Side-chain requirements for a minibinder against a Listeria DUF1433 protein

A surface that mixes aromatic rings, amides and charged groups poses a problem of balance: a binder must cover the nonpolar patches while compensating the polar groups for the water it displaces. The site examined here, on the DUF1433 domain-containing protein of Listeria floridensis, spread such groups across strands, loops and a helix. All structures and changes in binding were predicted computationally, and none was confirmed by measurement.

Target sequence: MKNQEKELIQEQKPRIEKFLNYNFNNIKSISLTNTYTNPTGVVHIEGYINDDKKLWIDAAVSGKNGVEVVNVTNYIDDHYVKPQYRYKFKNVTDIETEEKAKKKESSSTTTPKKRTFSSRYLR

Starting 87-residue minibinder: MGEVVGIVEIIPDEDDDDRVFLVFVLKLDEDSDSVYMTKEEYNKYRRIAKKVLRKFNDNIRVVALIRVGNKLIIIARAKKADAEDIQ

Predicted structure:
């Protein structure tokens, strides 16, 4: 594996993993094996999941920040996708935005939640 | 959706003798002057492209979508063995 190829894979690996783990069930391992350039000139990172080379994945490095979507075979869609994302999965930017919003809420709420006025409601 | 035109071209991968690119052209019902797809348009065309590929093999994947006027160009990547089954 060439140094530039290895560097690109290492750089993009966290984004690929985030996409796959968010949108799919039962992702046990992610192996990224090589890059190639498609006929339109876009660089892609190839690999497979779960130690099974038939579970083929492919990520275009085409977004402003790199990988946004991991392309998968129909087999992976049929057997691994989370049902709520089957036709409308979240790209990496969407996931990151959601994570930042959750961190901001968590930081904001670390202070005075402990005042328990027995806010149990019988209403 | 428009008319599906079968495989237009099989492109060898010079660096991988086990894999090829497949080019499909789909005729759309609408024209667009924009070179950009919205995220919603991309998801729509990706679903259509995957339906087209399902007619052939579940182990082929879409790797590029290009909208030019009233045509959707679908570039897929496949093993040679799976591409031969399409013919």
């Amino acid at each position: 594996m060439k140094n530039q190829e290895k560097e690109l894979i290492q750089e993009q690996k966290p984004r690929i993993e985030k996409f796959l783990n968010y949108n799919f069930n039962n992702i046990k391992s992610i192996s990224l094996t090589n890059t190639y350039t498609n006929p339109t000139g876009v660089v892609h990172i190839e690999g497979y999941i779960n130690d099974d080379k038939k579970l083929w994945i492919d990520a275009a490095v085409s977004g402003k920040n790199g990988v946004e979507v991991v392309n998968v075979t129909n087999y992976i869609d049929d057997h691994y996708v989370k049902p709520q994302y089957r036709y409308k999965f979240k790209n990496v930017t969407d996931i990151e935005t959601e994570e930042k919003a959750k961190k901001k809420e968590s930081s904001s709420t670390t202070t005075p939640k402990k005042r328990t006025f027995s806010s149990r409601y019988l209403r | 959706m428009g008319e599906v035109v079968g495989i237009v071209e099989i492109i060898p991968d010079e660096d991988d003798d086990d894999r090829v690119f497949l080019v499909f052209v789909l005729k759309l019902d609408e024209d667009s002057d924009s070179v950009y797809m919205t995220k919603e348009e991309y998801n729509k065309y990706r679903r259509i492209a995957k339906k087209v590929l399902r007619k052939f093999n579940d182990n082929i994947r879409v790797v590029a979508l290009i909208r030019v006027g009233n045509k959707l160009i679908i570039i897929a990547r496949a093993k040679k063995a799976d591409a031969e089954d399409i013919q």

The binder's strands faced target Tyr36, Pro39, Glu46 and Trp56, while its first helix ran past target Asn74, Asp77, Asp78 and the loop bearing Phe89. Each mutant was made from, and compared with, the best design so far, termed the reference.

1. With R19I, binding to the target was predicted to be better. Binder Arg19, on the third strand, had rested against target Trp56, whereas isoleucine found no lasting partner. Elsewhere, binder Arg46 and the Val62 backbone gained hydrogen bonds to target Asn71, although some helix contacts were lost. Any benefit therefore seemed indirect. This mutant became the reference.

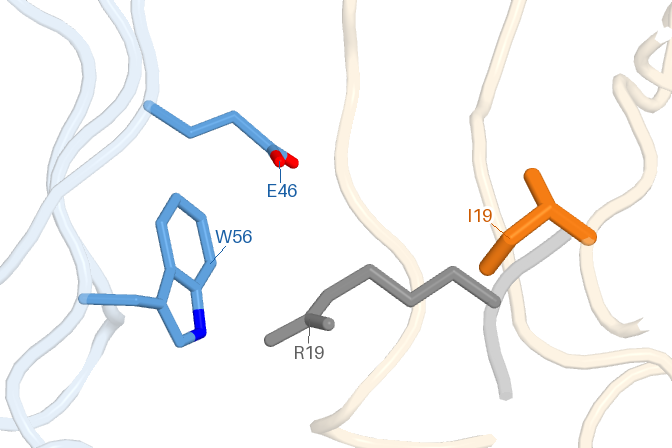
The R19I edit beside target Glu46 and Trp56, with the old side chain in gray, the new one in orange and target residues in blue. In every panel, a dashed line is a polar contact in that particular model; a bond that most other predictions lack is treated as absent in the text.

2. Given K50Q and D58S, the binder was expected to bind far worse. On the binder's helix, Lys50 had formed a salt bridge with target Asp77 and hydrogen bonds to target Asn71 and the Val72 backbone. Binder Asp58, in the following loop, had hydrogen-bonded to target Asn74. The mutant could not be placed reliably, so disruption of this polar network was a plausible cause, but neither edit could be singled out.

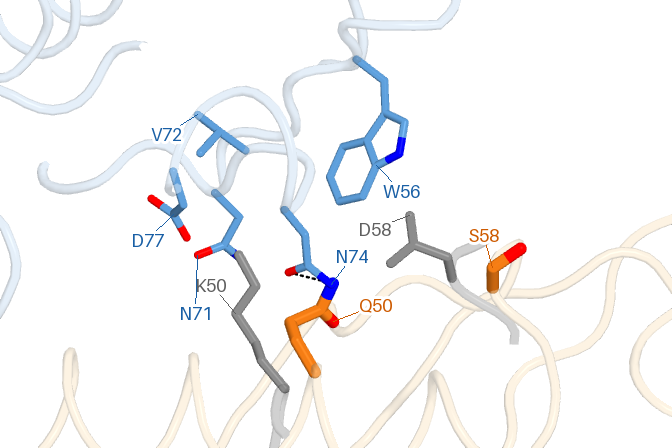
K50Q and D58S with target Trp56, Asn71, Val72, Asn74 and Asp77.

3. Introduced together, R46Y and K50H lowered the predicted affinity. Both original helix residues had paired with target Asp77. The new Tyr46 lay against target Asn71 and Phe89, and His50 hydrogen-bonded to target Asn74 and the Val72 backbone. These largely neutral rings supplied contacts but no salt bridge, which suggested a cost to leaving the target carboxylate without a positive partner.

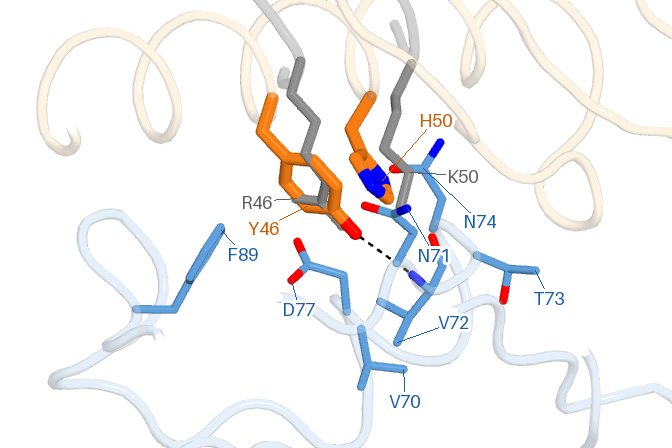
R46Y and K50H among target Asn71, Val72, Asn74, Asp77 and Phe89.

4. Modelling indicated that F21M with R54E greatly weakened the interface. Binder Phe21, on the third strand, had covered target Tyr36, Asn38 and Pro39, while Arg54 on the binder's helix had paired with target Asp78. No dependable arrangement emerged for the mutant. Exchanging a flat ring for a flexible chain, or bringing one acid toward another, could each have been responsible.

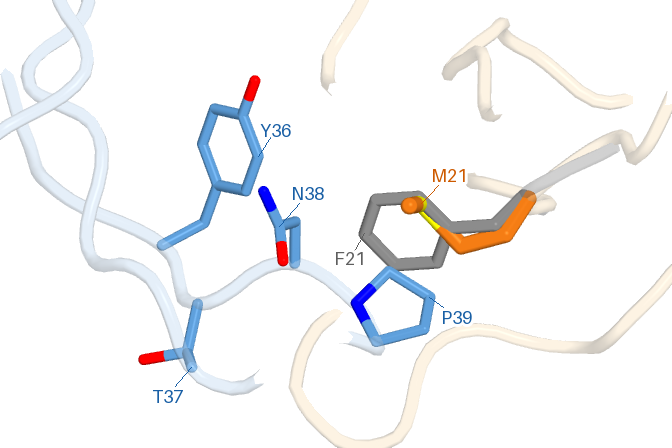
F21M, laid onto the earlier design's pose, beside target Tyr36, Thr37, Asn38 and Pro39.

5. K50W was predicted to render the binder less potent than the reference. Tryptophan leaned on target Asn74 and hydrogen-bonded to it, but gave up the lysine's bonds to target Asn71, Val72 and Asp77. Binder Arg46 and Val62 also lost their hydrogen bonds to target Asn71. This edit isolated position 50 and implied that a slender, positive side chain suited these polar surroundings better than a bulky ring.

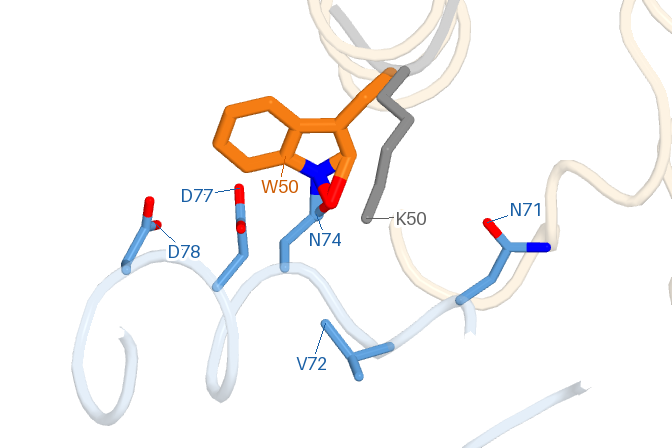
K50W with target Asn71, Val72, Asn74, Asp77 and Asp78.

6. The model suggested that R54L with R61F severely hindered recognition of the target. Binder Arg54 had paired with target Asp78, and Arg61, on the binder's fourth strand, had bridged target Glu46 and Asp58 while lying against Trp56. No credible complex was obtained. Hydrophobic replacements could not reproduce those ion pairs, a likely explanation, although the share of each edit remained unknown.

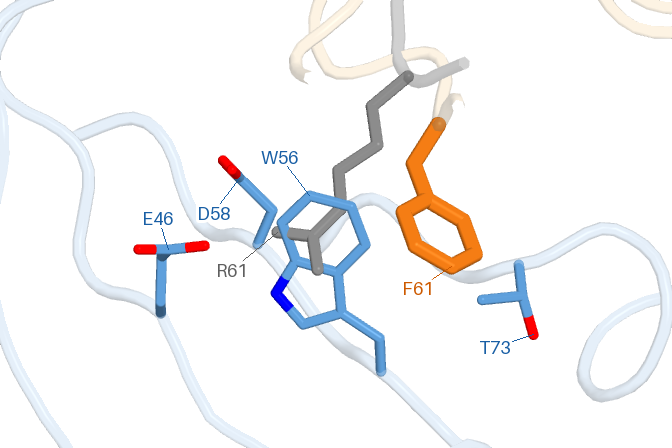
R61F with target Glu46, Trp56, Asp58 and Thr73.

7. When I11E, F21S, R54Y and V63T were combined, predicted binding was far poorer. On the binder's strands, Ile11 and Phe21 had both touched target Pro39, and Val63 had met target His44. All three became more polar, while tyrosine at binder position 54 removed the charge facing target Asp78. The mutant's placement was too uncertain to separate lost nonpolar contact from the lost salt bridge.

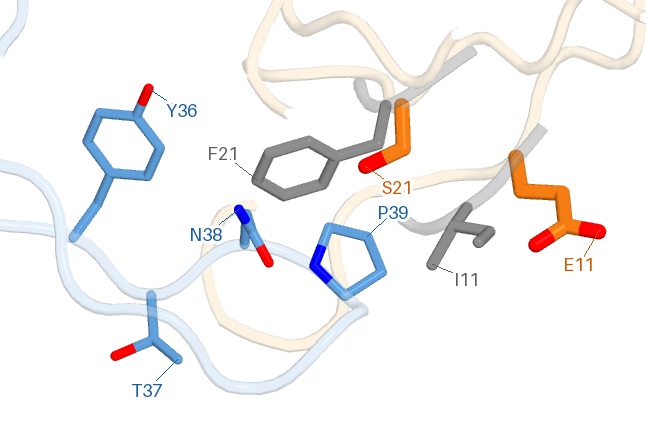
F21S and I11E, laid onto the earlier design's pose, near target Tyr36, Asn38 and Pro39.

8. Given K39L and N43S, the binder was expected to bind better. Early in the binder's helix, Lys39 had paired with target Asp94, whereas leucine settled against target Lys90 and Asn91. Binder Asn43 had touched target Phe89, and serine instead hydrogen-bonded to that residue's backbone. Binder Glu40, Tyr42 and Arg46 gained contacts with target Lys88, Val69 and Phe89, respectively, suggesting a more closely seated helix. Both edits were carried forward.

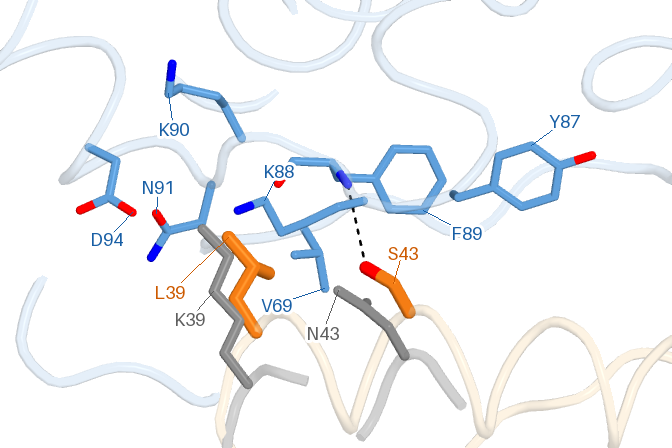
K39L and N43S with target Val69, Lys88, Phe89, Lys90, Asn91 and Asp94.

9. Introduced into this reference, S43Q left the computed affinity about the same. Glutamine kept the serine's hydrogen bond to the target Phe89 backbone and also reached that of Lys88. However, binder Leu39, Glu40 and Arg46 lost contacts along the same target loop, so gains and losses may have cancelled. Serine was retained.

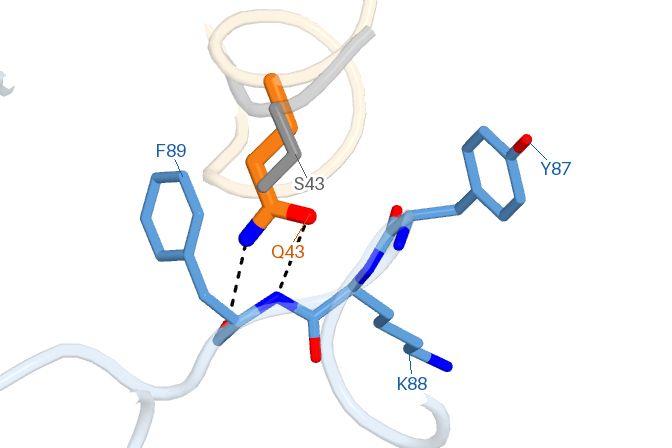
S43Q beside target Tyr87, Lys88 and Phe89.

10. In the model, I11M, R46H, K50Y and V62N together weakened the interface markedly. On the binder's strands, Met11 preserved the contact with target Pro39, and Asn62 the backbone hydrogen bond to target Asn71. On its helix, His46 and Tyr50 still made hydrogen bonds, but neither kept its predecessor's salt bridge to target Asp77. The binder shifted and its Arg47 took up that carboxylate, apparently without making good the loss.

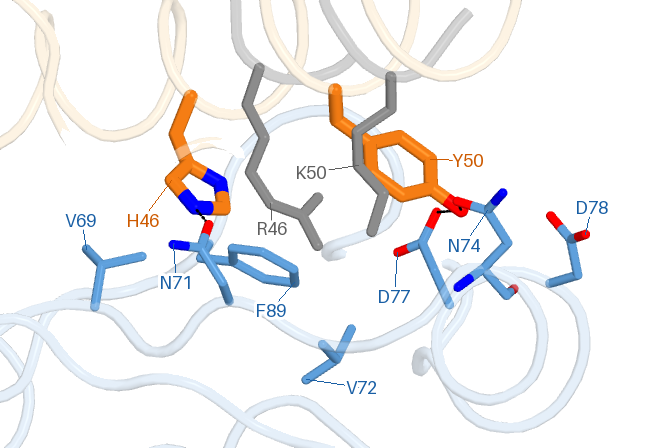
K50Y and R46H among target Val69, Asn71, Asn74 and Asp77.

11. E40L was predicted to leave the binder about as potent as the reference. At this helix position, glutamate and leucine both lay against target Lys88, possibly along the hydrocarbon part of the lysine, where charge would matter little. The edit was not kept.

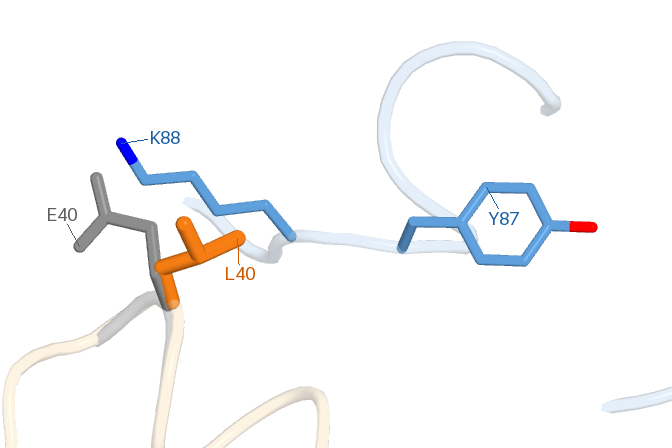
E40L beside target Tyr87 and Lys88.

12. The model suggested that I19R, R46L, K55P and A78L jointly enhanced recognition. Binder Leu46 rested on target Asn71, giving up the arginine's hydrogen bond there and its contacts with target Asp77 and Phe89. Binder positions 19 (restored to arginine), 55 (in the helix) and 78 (on the fifth strand) had no persistent target contact before or after. The binder moved, bringing its loop residue Asp15 to target Tyr36 and Thr37, and its Leu39 to target Glu68. Proline can distort a helix and may have contributed, but no edit could be credited alone. All four entered the reference.

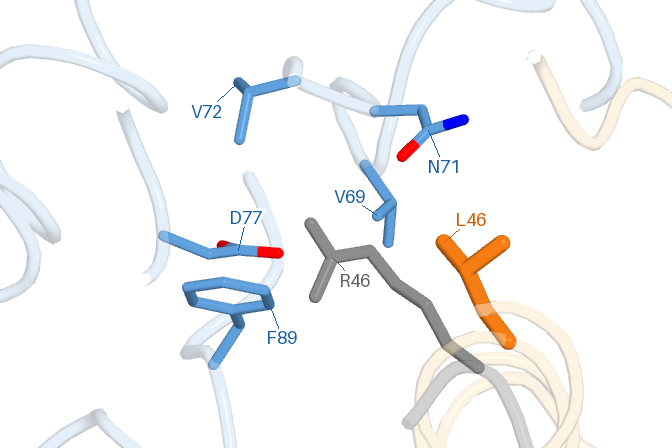
R46L with target Val69, Asn71, Val72, Asp77 and Phe89.

13. With L39M, E40F, R47Q and K50A, all in the helix, binding was predicted to be much poorer. Binder Met39 still reached target Asn91, but Phe40 only grazed target Tyr87 and lacked the salt bridge that glutamate now made with target Lys88. Binder Gln47 lost the arginine's hydrogen bonds to the target backbone at Tyr85 and Arg86, and Ala50 lost the lysine's whole polar network. That last loss echoed the K50W result, although the other edits may also have mattered.

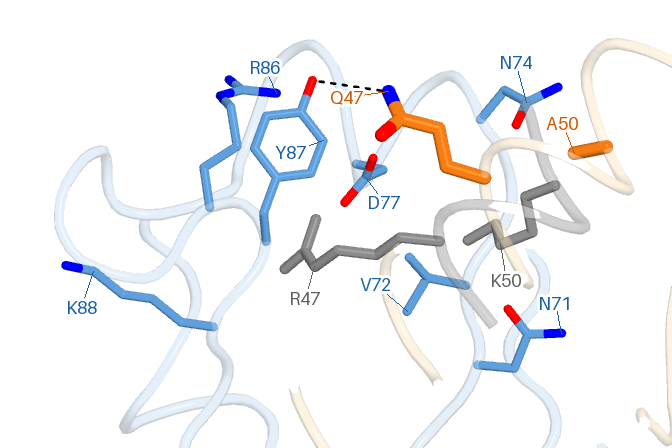
R47Q and K50A with target Asn71, Val72, Asp77, Arg86 and Tyr87.

14. Given E40D, the binder was expected to bind much as before. The shorter acid kept the salt bridge to target Lys88 but lay near the like charge of target Asp94, while binder Val63 gained contact with target Tyr36. Together with E40L, this suggested a tolerant position. Glutamate remained in the reference.

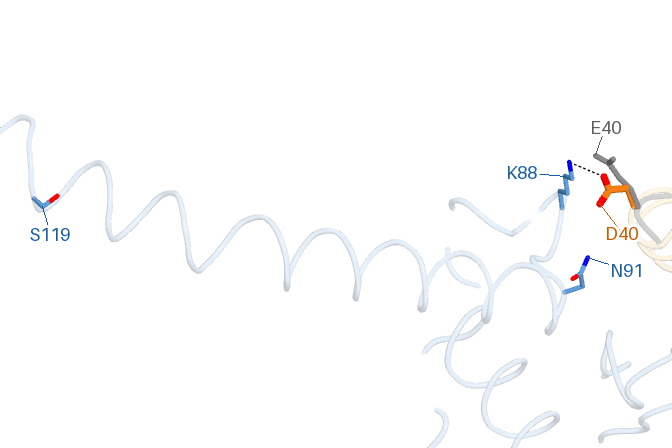
E40D with target Lys88, Asn91 and Ser119.

15. Introduced into the helix, S43A roughly conserved the predicted affinity. In this reference, binder Ser43 no longer bonded to the target backbone and merely brushed target Val69. Alanine made similarly faint contact with target Phe89, so the hydroxyl presumably had little left to contribute. The edit was not adopted.

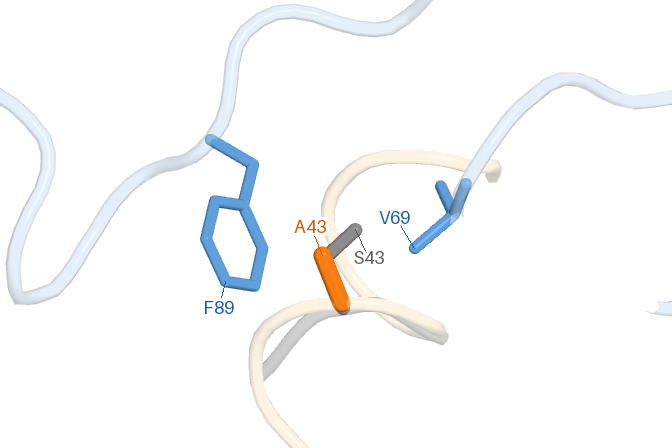
S43A with target Val69 and Phe89.

16. Modelling indicated that V35T left the interface essentially intact. Neither valine nor the similarly shaped threonine engaged the target from this binder loop, which probably explained the indifference. The reference was unchanged.

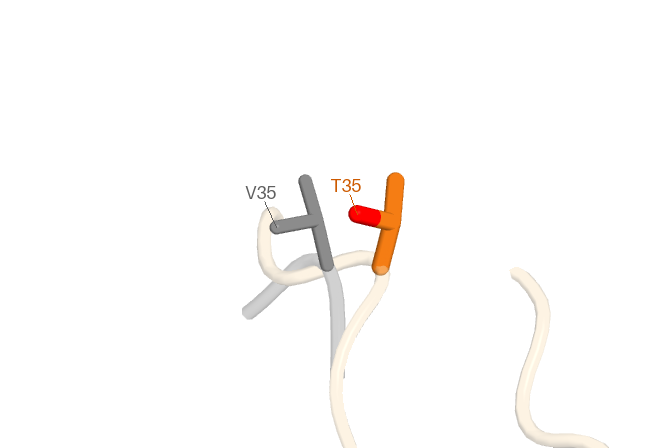
V35T, with no target residue near enough to be drawn.

The best design overall was mutant 12, which differed from the start by K39L, N43S, R46L, K55P and A78L, the earlier R19I having been reversed. It was predicted to bind far better than the starting design, and its interface was modelled with confidence.

Final sequence: MGEVVGIVEIIPDEDDDDRVFLVFVLKLDEDSDSVYMTLEEYSKYLRIAKKVLRPFNDNIRVVALIRVGNKLIIIARLKKADAEDIQ

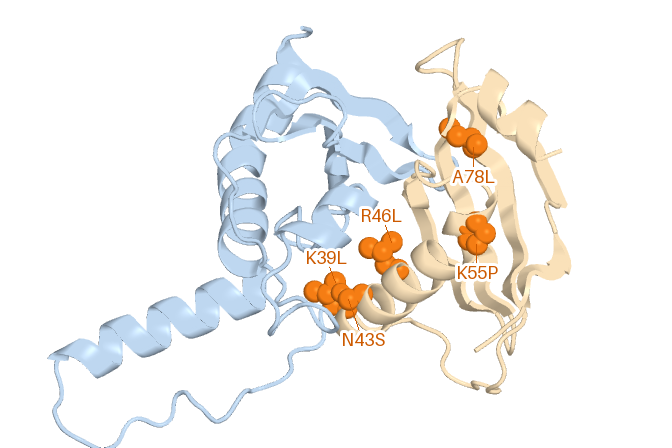
The final complex, with the target in pale blue, the binder in pale orange and side chains that differ from the start as orange spheres.

Taken together, the predictions favored long, positive side chains opposite the target's acids. The clearest case was binder Lys50, which joined target Asn71, Val72 and Asp77, and every mutant lacking it fared worse. Binder Arg54 at target Asp78, Arg61 at target Glu46 and Trp56, and Arg47 along the target backbone at Tyr85 and Arg86 were supported only by combined edits. Binder Arg77 also paired with target Glu46 but was never varied.

On the binder's strands, the predictions favored nonpolar Ile11, Phe21 and Val63 against the target patch formed by Tyr36, Asn38, Pro39 and His44, again on evidence from grouped edits. Leucines suited binder helix positions 39 and 46 in the combinations tried, while positions 40 and 43 tolerated several side chains. The changes to avoid were replacing binder Lys50 with a neutral or aromatic residue and, less certainly, removing the positive charges at binder positions 47, 54 and 61 or making the nonpolar strand contacts polar.